The target is a STAS domain-containing protein from unclassified Embleya.

Target sequence: MYSCPSFTVTTVLAASSAVITVSGEIDVDAVPELEFALDRCLDQRSGVIRLDLGAVRFCDCAGLSALLRARLRAYGLGSTLLLHDVPPAVARLLTLTETDELFERRVAAA

Starting nanobody, numbered sequentially along the chain: QVQLQESGGGLVQAGGSLRLSCAASGSIFSNSIMGWYRQAPGKQREFVAISTEDITYYAGSVKGRFTISRDNAKNTVYLQMNSLEPEDTAVYYCNVLQGVDPYWGQGTQVTVSA

Here is the predicted structure of the unmutated complex.
């Protein structure tokens, strides 16, 4: 049995913005916790949500689908979802699906 | 392994419609991302549409004219292409992203005459 935080998320809320810091693996098991964090930010009316992905080491199609859902929901509520420090595991999928423009701009740290 | 075969391409006059199909063989996950891409002569391949299990997303140039859909019972993804323009002329490729692995079809030619 492996007890590991294969996925962690922490959220820092400010008056009109939020930073969500994500680490580990974004797969089907991570989706509920990631979406819960995003829902909190949107329920608090965060105008800008920064999703810090710098410590993510794995992302699959379930993970990409969750990011796409988050982007569409934020857009529908008038919030801005920004991807910050996009790692190779996520950037690869955005490139393969050519969906990086959906997020307006990938962070240039890559 | 996943193998993909596109069909439904052909020659059509501007303003016409075509429906592309992409049949997948092998095991396909319900959470796979299926998509359509196209490559015109002398140009880079470009995104057309994707479908996840609960979202569709389209390139701006085709939004409102093209509709992606999938039939999980048949392991098939479709692209309904309406109001075709000469600029839509390209080889259309099907893609399935499953896990971290992309799979590509061989492509089907769509030619739109003025």

All structures and binding effects described here are computed, not measured.

The first variant makes the replacement Gly99Ala in the nanobody's CDR3, where the glycine forms a backbone-to-backbone hydrogen bond with target Cys61. The modelled interaction gets much weaker, so the starting design remains the parent. Alanine keeps the hydrogen bond, while binder Arg45 gains a salt bridge to target Glu98 and binder Tyr57 reaches target Leu72. These contacts do not explain the loss.

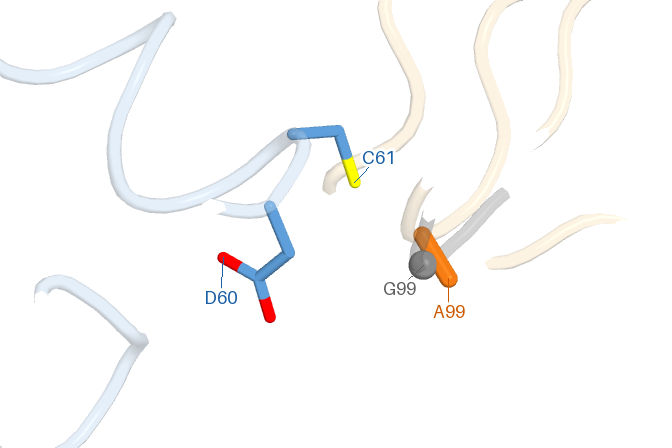
Gly99Ala beside target Asp60 and Cys61, with the old side chain in gray, the new one in orange and target residues in blue. Throughout, dashed lines are the polar contacts of just the one model drawn; the text counts only contacts that most of the models share.

Ile55Val+Tyr57Phe changes CDR2, where the isoleucine lies against target Leu68, Arg69 and Leu72, and the tyrosine against target Leu102. The modelled interaction gets stronger, and this variant becomes the parent. Val55 gives up Leu68, but Phe57 now touches target Leu68, Arg71, Leu72 and Leu102. A ring without a hydroxyl may settle more easily into this leucine-rich patch, although neither replacement can be credited separately.

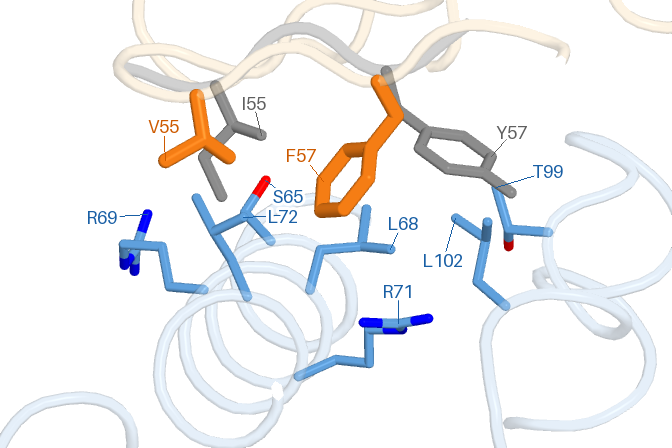
Ile55Val+Tyr57Phe with target Leu68, Arg69, Arg71, Leu72 and Leu102.

Thr52Val swaps a hydroxyl for a methyl in a CDR2 residue that rests on target Ser65. The result is a far weaker modelled interaction. Valine still meets Ser65, but its surroundings shift: the salt bridge to target Arg69 passes from binder Asp54 to Glu53, binder Ile33 leaves target Cys61, and the backbone of binder Asn31 bonds to Ser65. Since the two side chains are similar in size, threonine's polarity may help keep the loop seated.

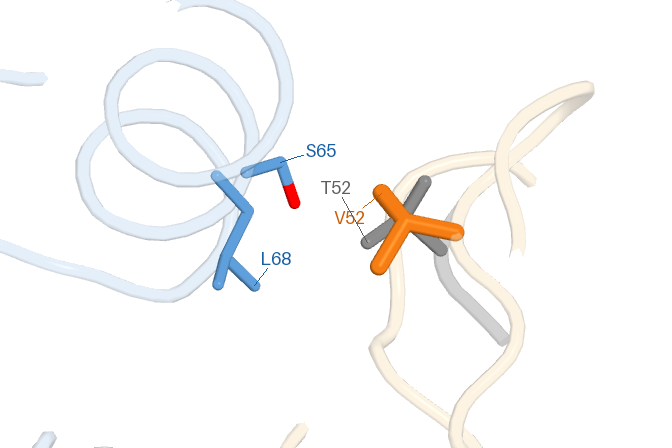
Thr52Val next to target Ser65 and Leu68.

Gly99Asp+Val100Tyr alters the glycine bonded to target Cys61 and its CDR3 neighbor, which touches target Phe58 and Asp60 and hydrogen-bonds through its backbone to Arg92. The modelled interaction weakens sharply. Asp99 has no lasting contact, while Tyr100 bonds to the backbone of target Cys59 and leans on Arg92 and Leu93. Some of CDR2's leucine contacts also disappear. Repulsion from target Asp60, the ring's bulk, or both could be displacing CDR3.

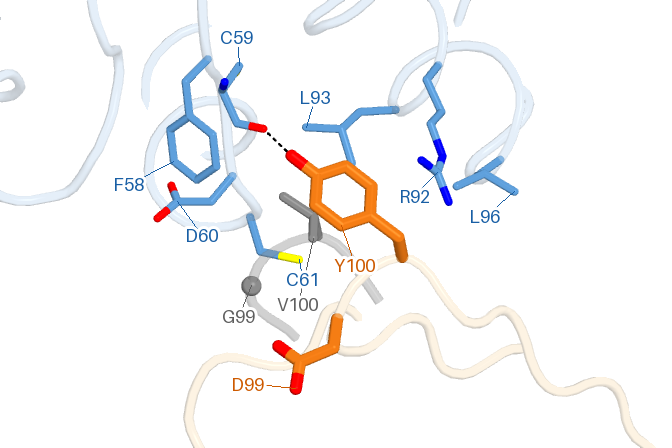
Gly99Asp+Val100Tyr among target Phe58, Cys59, Asp60, Cys61, Arg92 and Leu93.

In Asn31Ser+Pro102Asp, the original CDR1 asparagine only grazes target Cys61, Ala62 and Ser65, and the CDR3 proline sits on target Leu96. Together the replacements make the modelled interaction much weaker. The variant cannot be placed reliably on the target, so its contacts are unknown. The cost of pressing a charge against leucine is one possible cause, but the serine may contribute too.

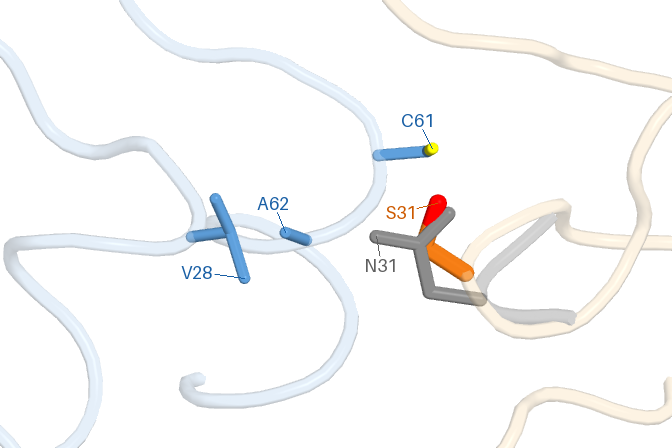
Asn31Ser, overlaid on the parent's pose, near target Val28, Cys61 and Ala62.

Pro102Leu changes only that proline, the binder's contact with target Leu96. This time the modelled interaction strengthens, and the replacement joins Val55 and Phe57 in the parent. The new leucine touches the same target residue. Its longer, more flexible hydrocarbon side chain probably fits that nonpolar surface better, which shows how a contact can improve without changing partners.

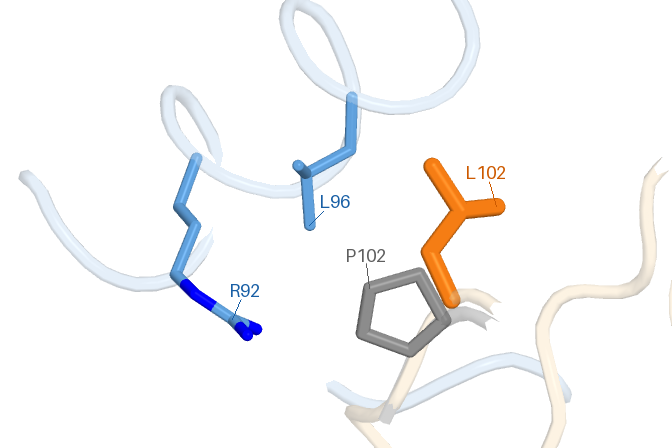
Pro102Leu with target Arg92 and Leu96.

Ala59Ser adds a hydroxyl to a CDR2 residue that has no persistent contact with the target. The modelled interaction is essentially unchanged, and the parent keeps alanine. Serine finds no steady partner either, so its hydroxyl presumably adds little to the interface.

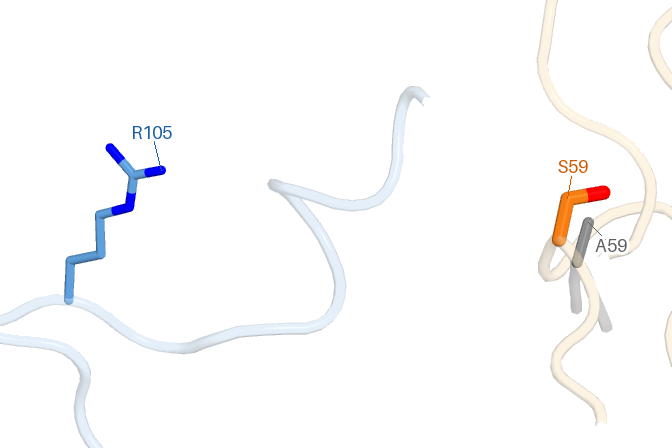
Ala59Ser shown with target Arg105.

Thr56Ala+Val100Asn pairs a CDR2 position that does not steadily engage the target with the CDR3 valine that contacts target Phe58, Asp60 and Arg92. A weaker modelled interaction follows. Ala56 stays unengaged, and Asn100 retains only Phe58, although binder Thr52 picks up target Leu68. The lost packing and backbone hydrogen bond at position 100 are the likelier cause, but the pair does not isolate them.

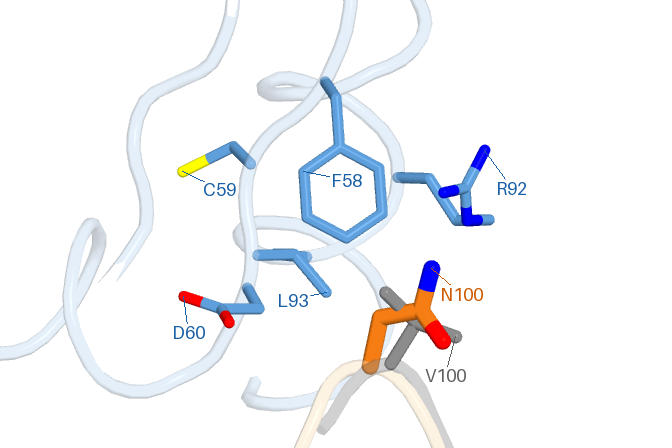
Val100Asn beside target Phe58, Asp60 and Arg92.

Thr52Gln puts a longer polar side chain where the binder's threonine meets target Ser65. The modelled interaction becomes far weaker, and no dependable arrangement of the complex emerges. Glutamine may simply be too long for the space against this helix. Read alongside Thr52Val, the result suggests that both size and polarity matter here.

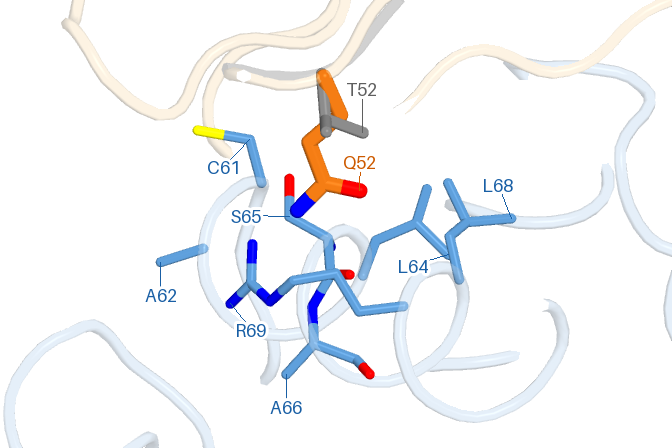
Thr52Gln, superimposed on the parent's pose, with target Ala62, Ser65, Leu68 and Arg69.

Asp54Lys reverses the charge of a CDR2 residue that lies against target Arg69 and forms a salt bridge with it. The modelled interaction holds about level, so aspartate stays. Lysine makes a new salt bridge with target Glu35 while sitting close to the like charge of Arg69. The new attraction plausibly offsets the cost, as can happen when a target offers both charges within reach.

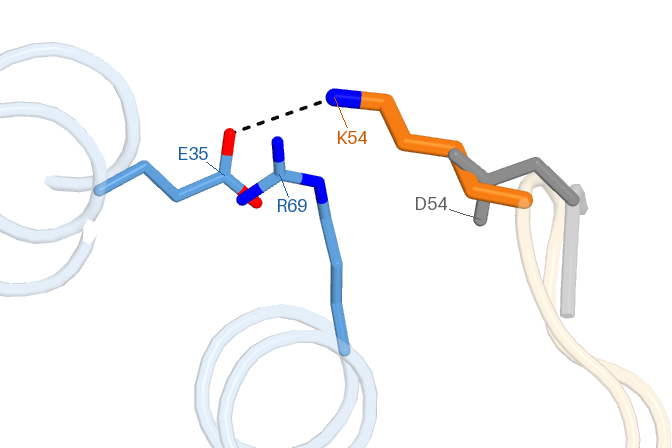
Asp54Lys with target Glu35 and Arg69.

Leu102Tyr gives the binder an aromatic ring in place of the leucine resting on target Leu96. The modelled interaction gets weaker. Tyrosine touches target Leu96 and Thr97 and hydrogen-bonds to the Leu96 backbone, but binder Ile33, Ile50 and Leu97 lose contact with target Ser65, Leu68 and Thr97, respectively. Accommodating the ring seems to shift the nanobody, so that a local gain costs packing elsewhere.

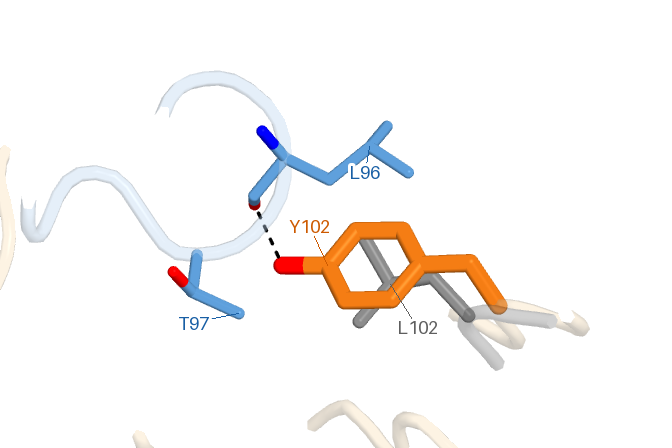
Leu102Tyr against target Leu96 and Thr97.

Ile33His+Phe57Leu replaces the CDR1 isoleucine that covers target Cys61, Leu64 and Ser65, along with the CDR2 ring that spans target Leu68, Arg71, Leu72 and Leu102. This greatly weakens the modelled interaction. His33 makes hydrogen bonds to Ser65 and the Cys61 backbone, yet Leu57 reaches only Leu68 and Leu72, and binder Ile50 and Thr52 lose packing too. The new polar bonds apparently cannot make up for the looser fit, though either replacement could be responsible.

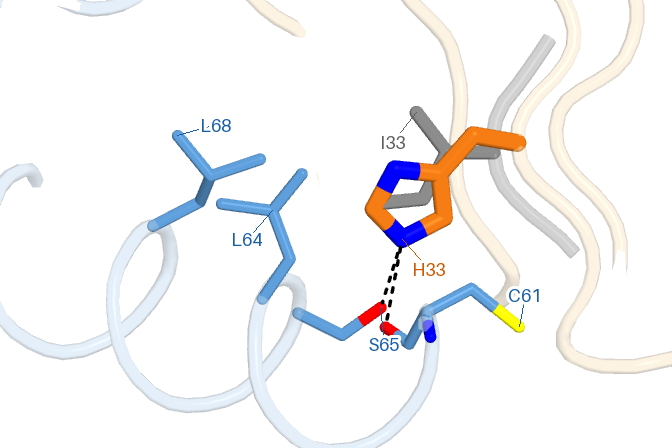
Ile33His among target Cys61, Leu64, Ser65 and Leu68.

Leu97Arg introduces a positive charge at the CDR3 leucine nestled among target Cys61, Leu93 and Thr97. The modelled interaction is much weaker than the parent's, and the variant's position is too uncertain to assign contacts. Arginine is long and costly to strip of water, which probably makes it a poor match for this largely nonpolar site.

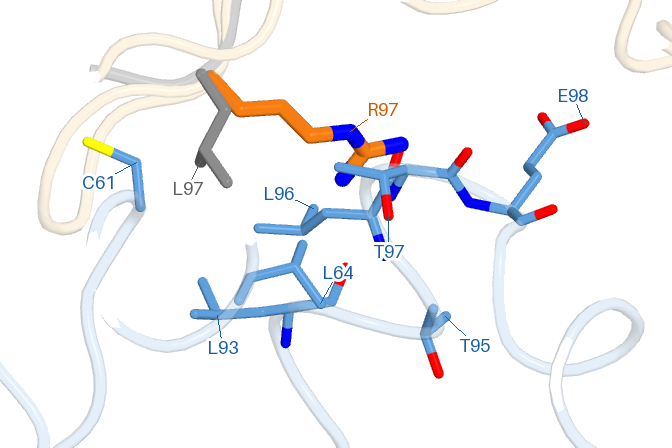
Leu97Arg, laid over the parent's pose, with target Cys61, Leu64, Leu93 and Thr97.

Thr56Met places a longer, sulfur-containing side chain at a CDR2 position where threonine has no lasting partner on the target. The modelled interaction stays about the same, and the parent retains threonine. Methionine likewise makes no stable contact. Although its neighbors Val55 and Phe57 both meet the target, this side chain probably points away from the interface.

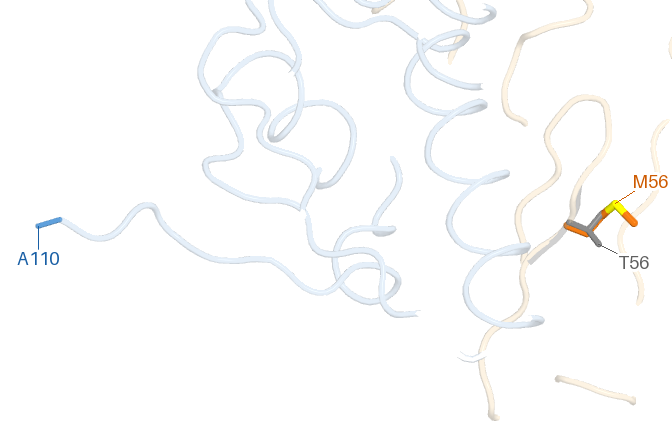
Thr56Met shown with target Ala110.

Ile33Tyr+Leu97Asp changes two binder residues that share target Cys61, with the isoleucine also touching Leu64 and Ser65, and the leucine Leu93 and Thr97. Here the modelled interaction weakens by a wide margin, leaving no trustworthy structure to inspect. Extra bulk at position 33 and a buried charge at 97 are both plausible causes. The latter would agree with the arginine result.

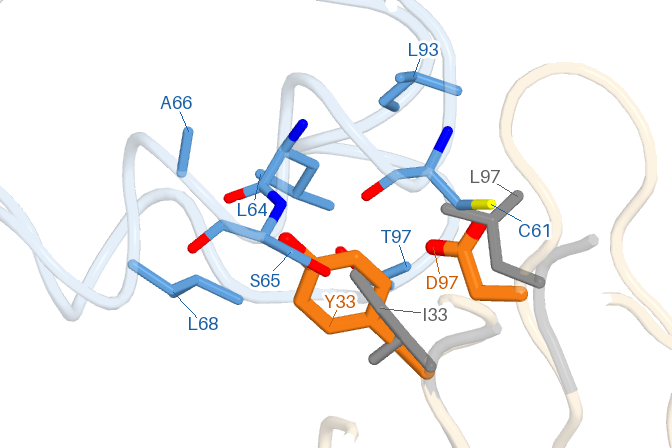
Ile33Tyr+Leu97Asp, overlaid on the parent's pose, with target Cys61, Leu64, Ser65, Leu93 and Thr97.

Ile33Leu+Gly99Ala moves the branch point of the CDR1 side chain lying on target Cys61, Leu64 and Ser65, and adds a methyl to the CDR3 glycine bonded to the Cys61 backbone. The modelled interaction comes out weaker. Ala99 preserves the hydrogen bond, while Leu33 keeps Cys61 and Leu64 but lets go of Ser65. Binder Ile50 also moves from target Leu68 to target Thr97 and Thr99. This rearranged packing may contribute, but Gly99Ala alone is unfavorable in the starting design, so the loss cannot be pinned on leucine.

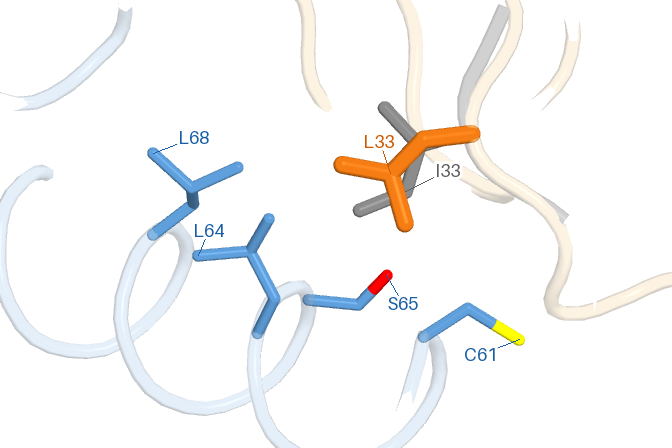
Ile33Leu beside target Cys61, Leu64, Ser65 and Leu68.

Gly99Ser+Val100Thr brings two hydroxyls into CDR3, where the glycine bonds to target Cys61 and the valine engages target Phe58, Asp60 and Arg92. There is no appreciable change in the modelled interaction, and the parent stands. Ser99 keeps the backbone bond to Cys61, and Thr100 reproduces all of valine's contacts, probably because it has nearly the same branched shape. Glycine is therefore not strictly required at position 99, although the contacts do not reveal why serine is tolerated in this pair when the alanine variants fare poorly.

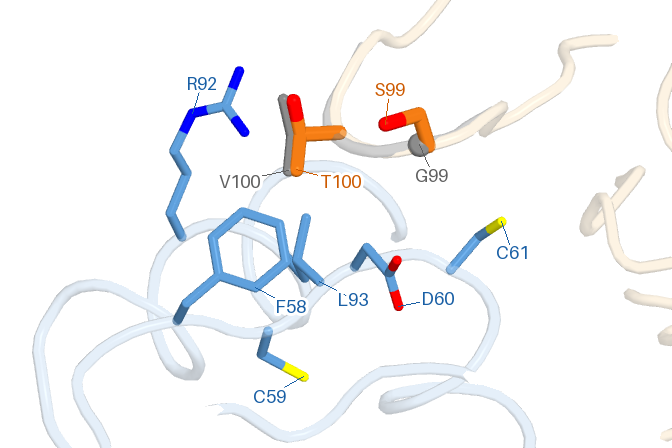
Gly99Ser+Val100Thr with target Phe58, Asp60, Cys61 and Arg92.

The best design overall carries Ile55Val+Tyr57Phe+Pro102Leu. Its modelled interaction is much stronger than that of the starting nanobody, and its interface is predicted with confidence.

Final nanobody: QVQLQESGGGLVQAGGSLRLSCAASGSIFSNSIMGWYRQAPGKQREFVAISTEDVTFYAGSVKGRFTISRDNAKNTVYLQMNSLEPEDTAVYYCNVLQGVDLYWGQGTQVTVSA

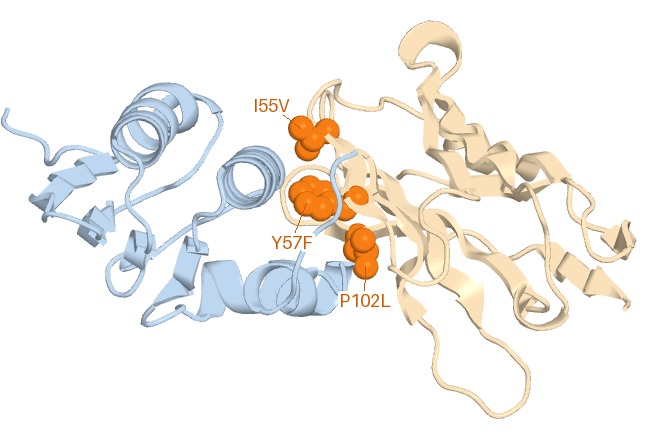
The whole final complex, with the target in pale blue, the binder in pale orange and the side chains of Val55, Phe57 and Leu102 on the binder as orange spheres.

Against this target, the predictions favor a binder that covers the helical surface with well-fitted nonpolar side chains. In CDR2, that means valine at 55 together with phenylalanine at 57, whose ring spans target Leu68, Arg71, Leu72 and Leu102. In CDR3, it means leucine at 102 against target Leu96 and leucine at 97 among target Cys61, Leu93 and Thr97. In CDR1, isoleucine at 33 covers target Cys61, Leu64 and Ser65, though its alternatives are tested only in pairs.

Around this packing, the predictions favor compact residues: threonine at binder position 52 beside target Ser65, and glycine and valine at 99 and 100, or serine and threonine together, preserving the backbone hydrogen bonds to target Cys61 and Arg92. The framework adds binder Tyr37 against target Thr97 and Glu98, and a salt bridge from binder Arg45 to that glutamate. Binder position 54 accepts either aspartate or lysine, while 56 and 59 appear to offer some freedom. The changes to avoid are a charge at binder position 97, tyrosine or probably aspartate at 102, valine or glutamine at 52, and alanine at 99. Rings at 33 and 100, aspartate at 99 and asparagine at 100 also call for caution, since each appears only in paired variants with weaker predicted binding.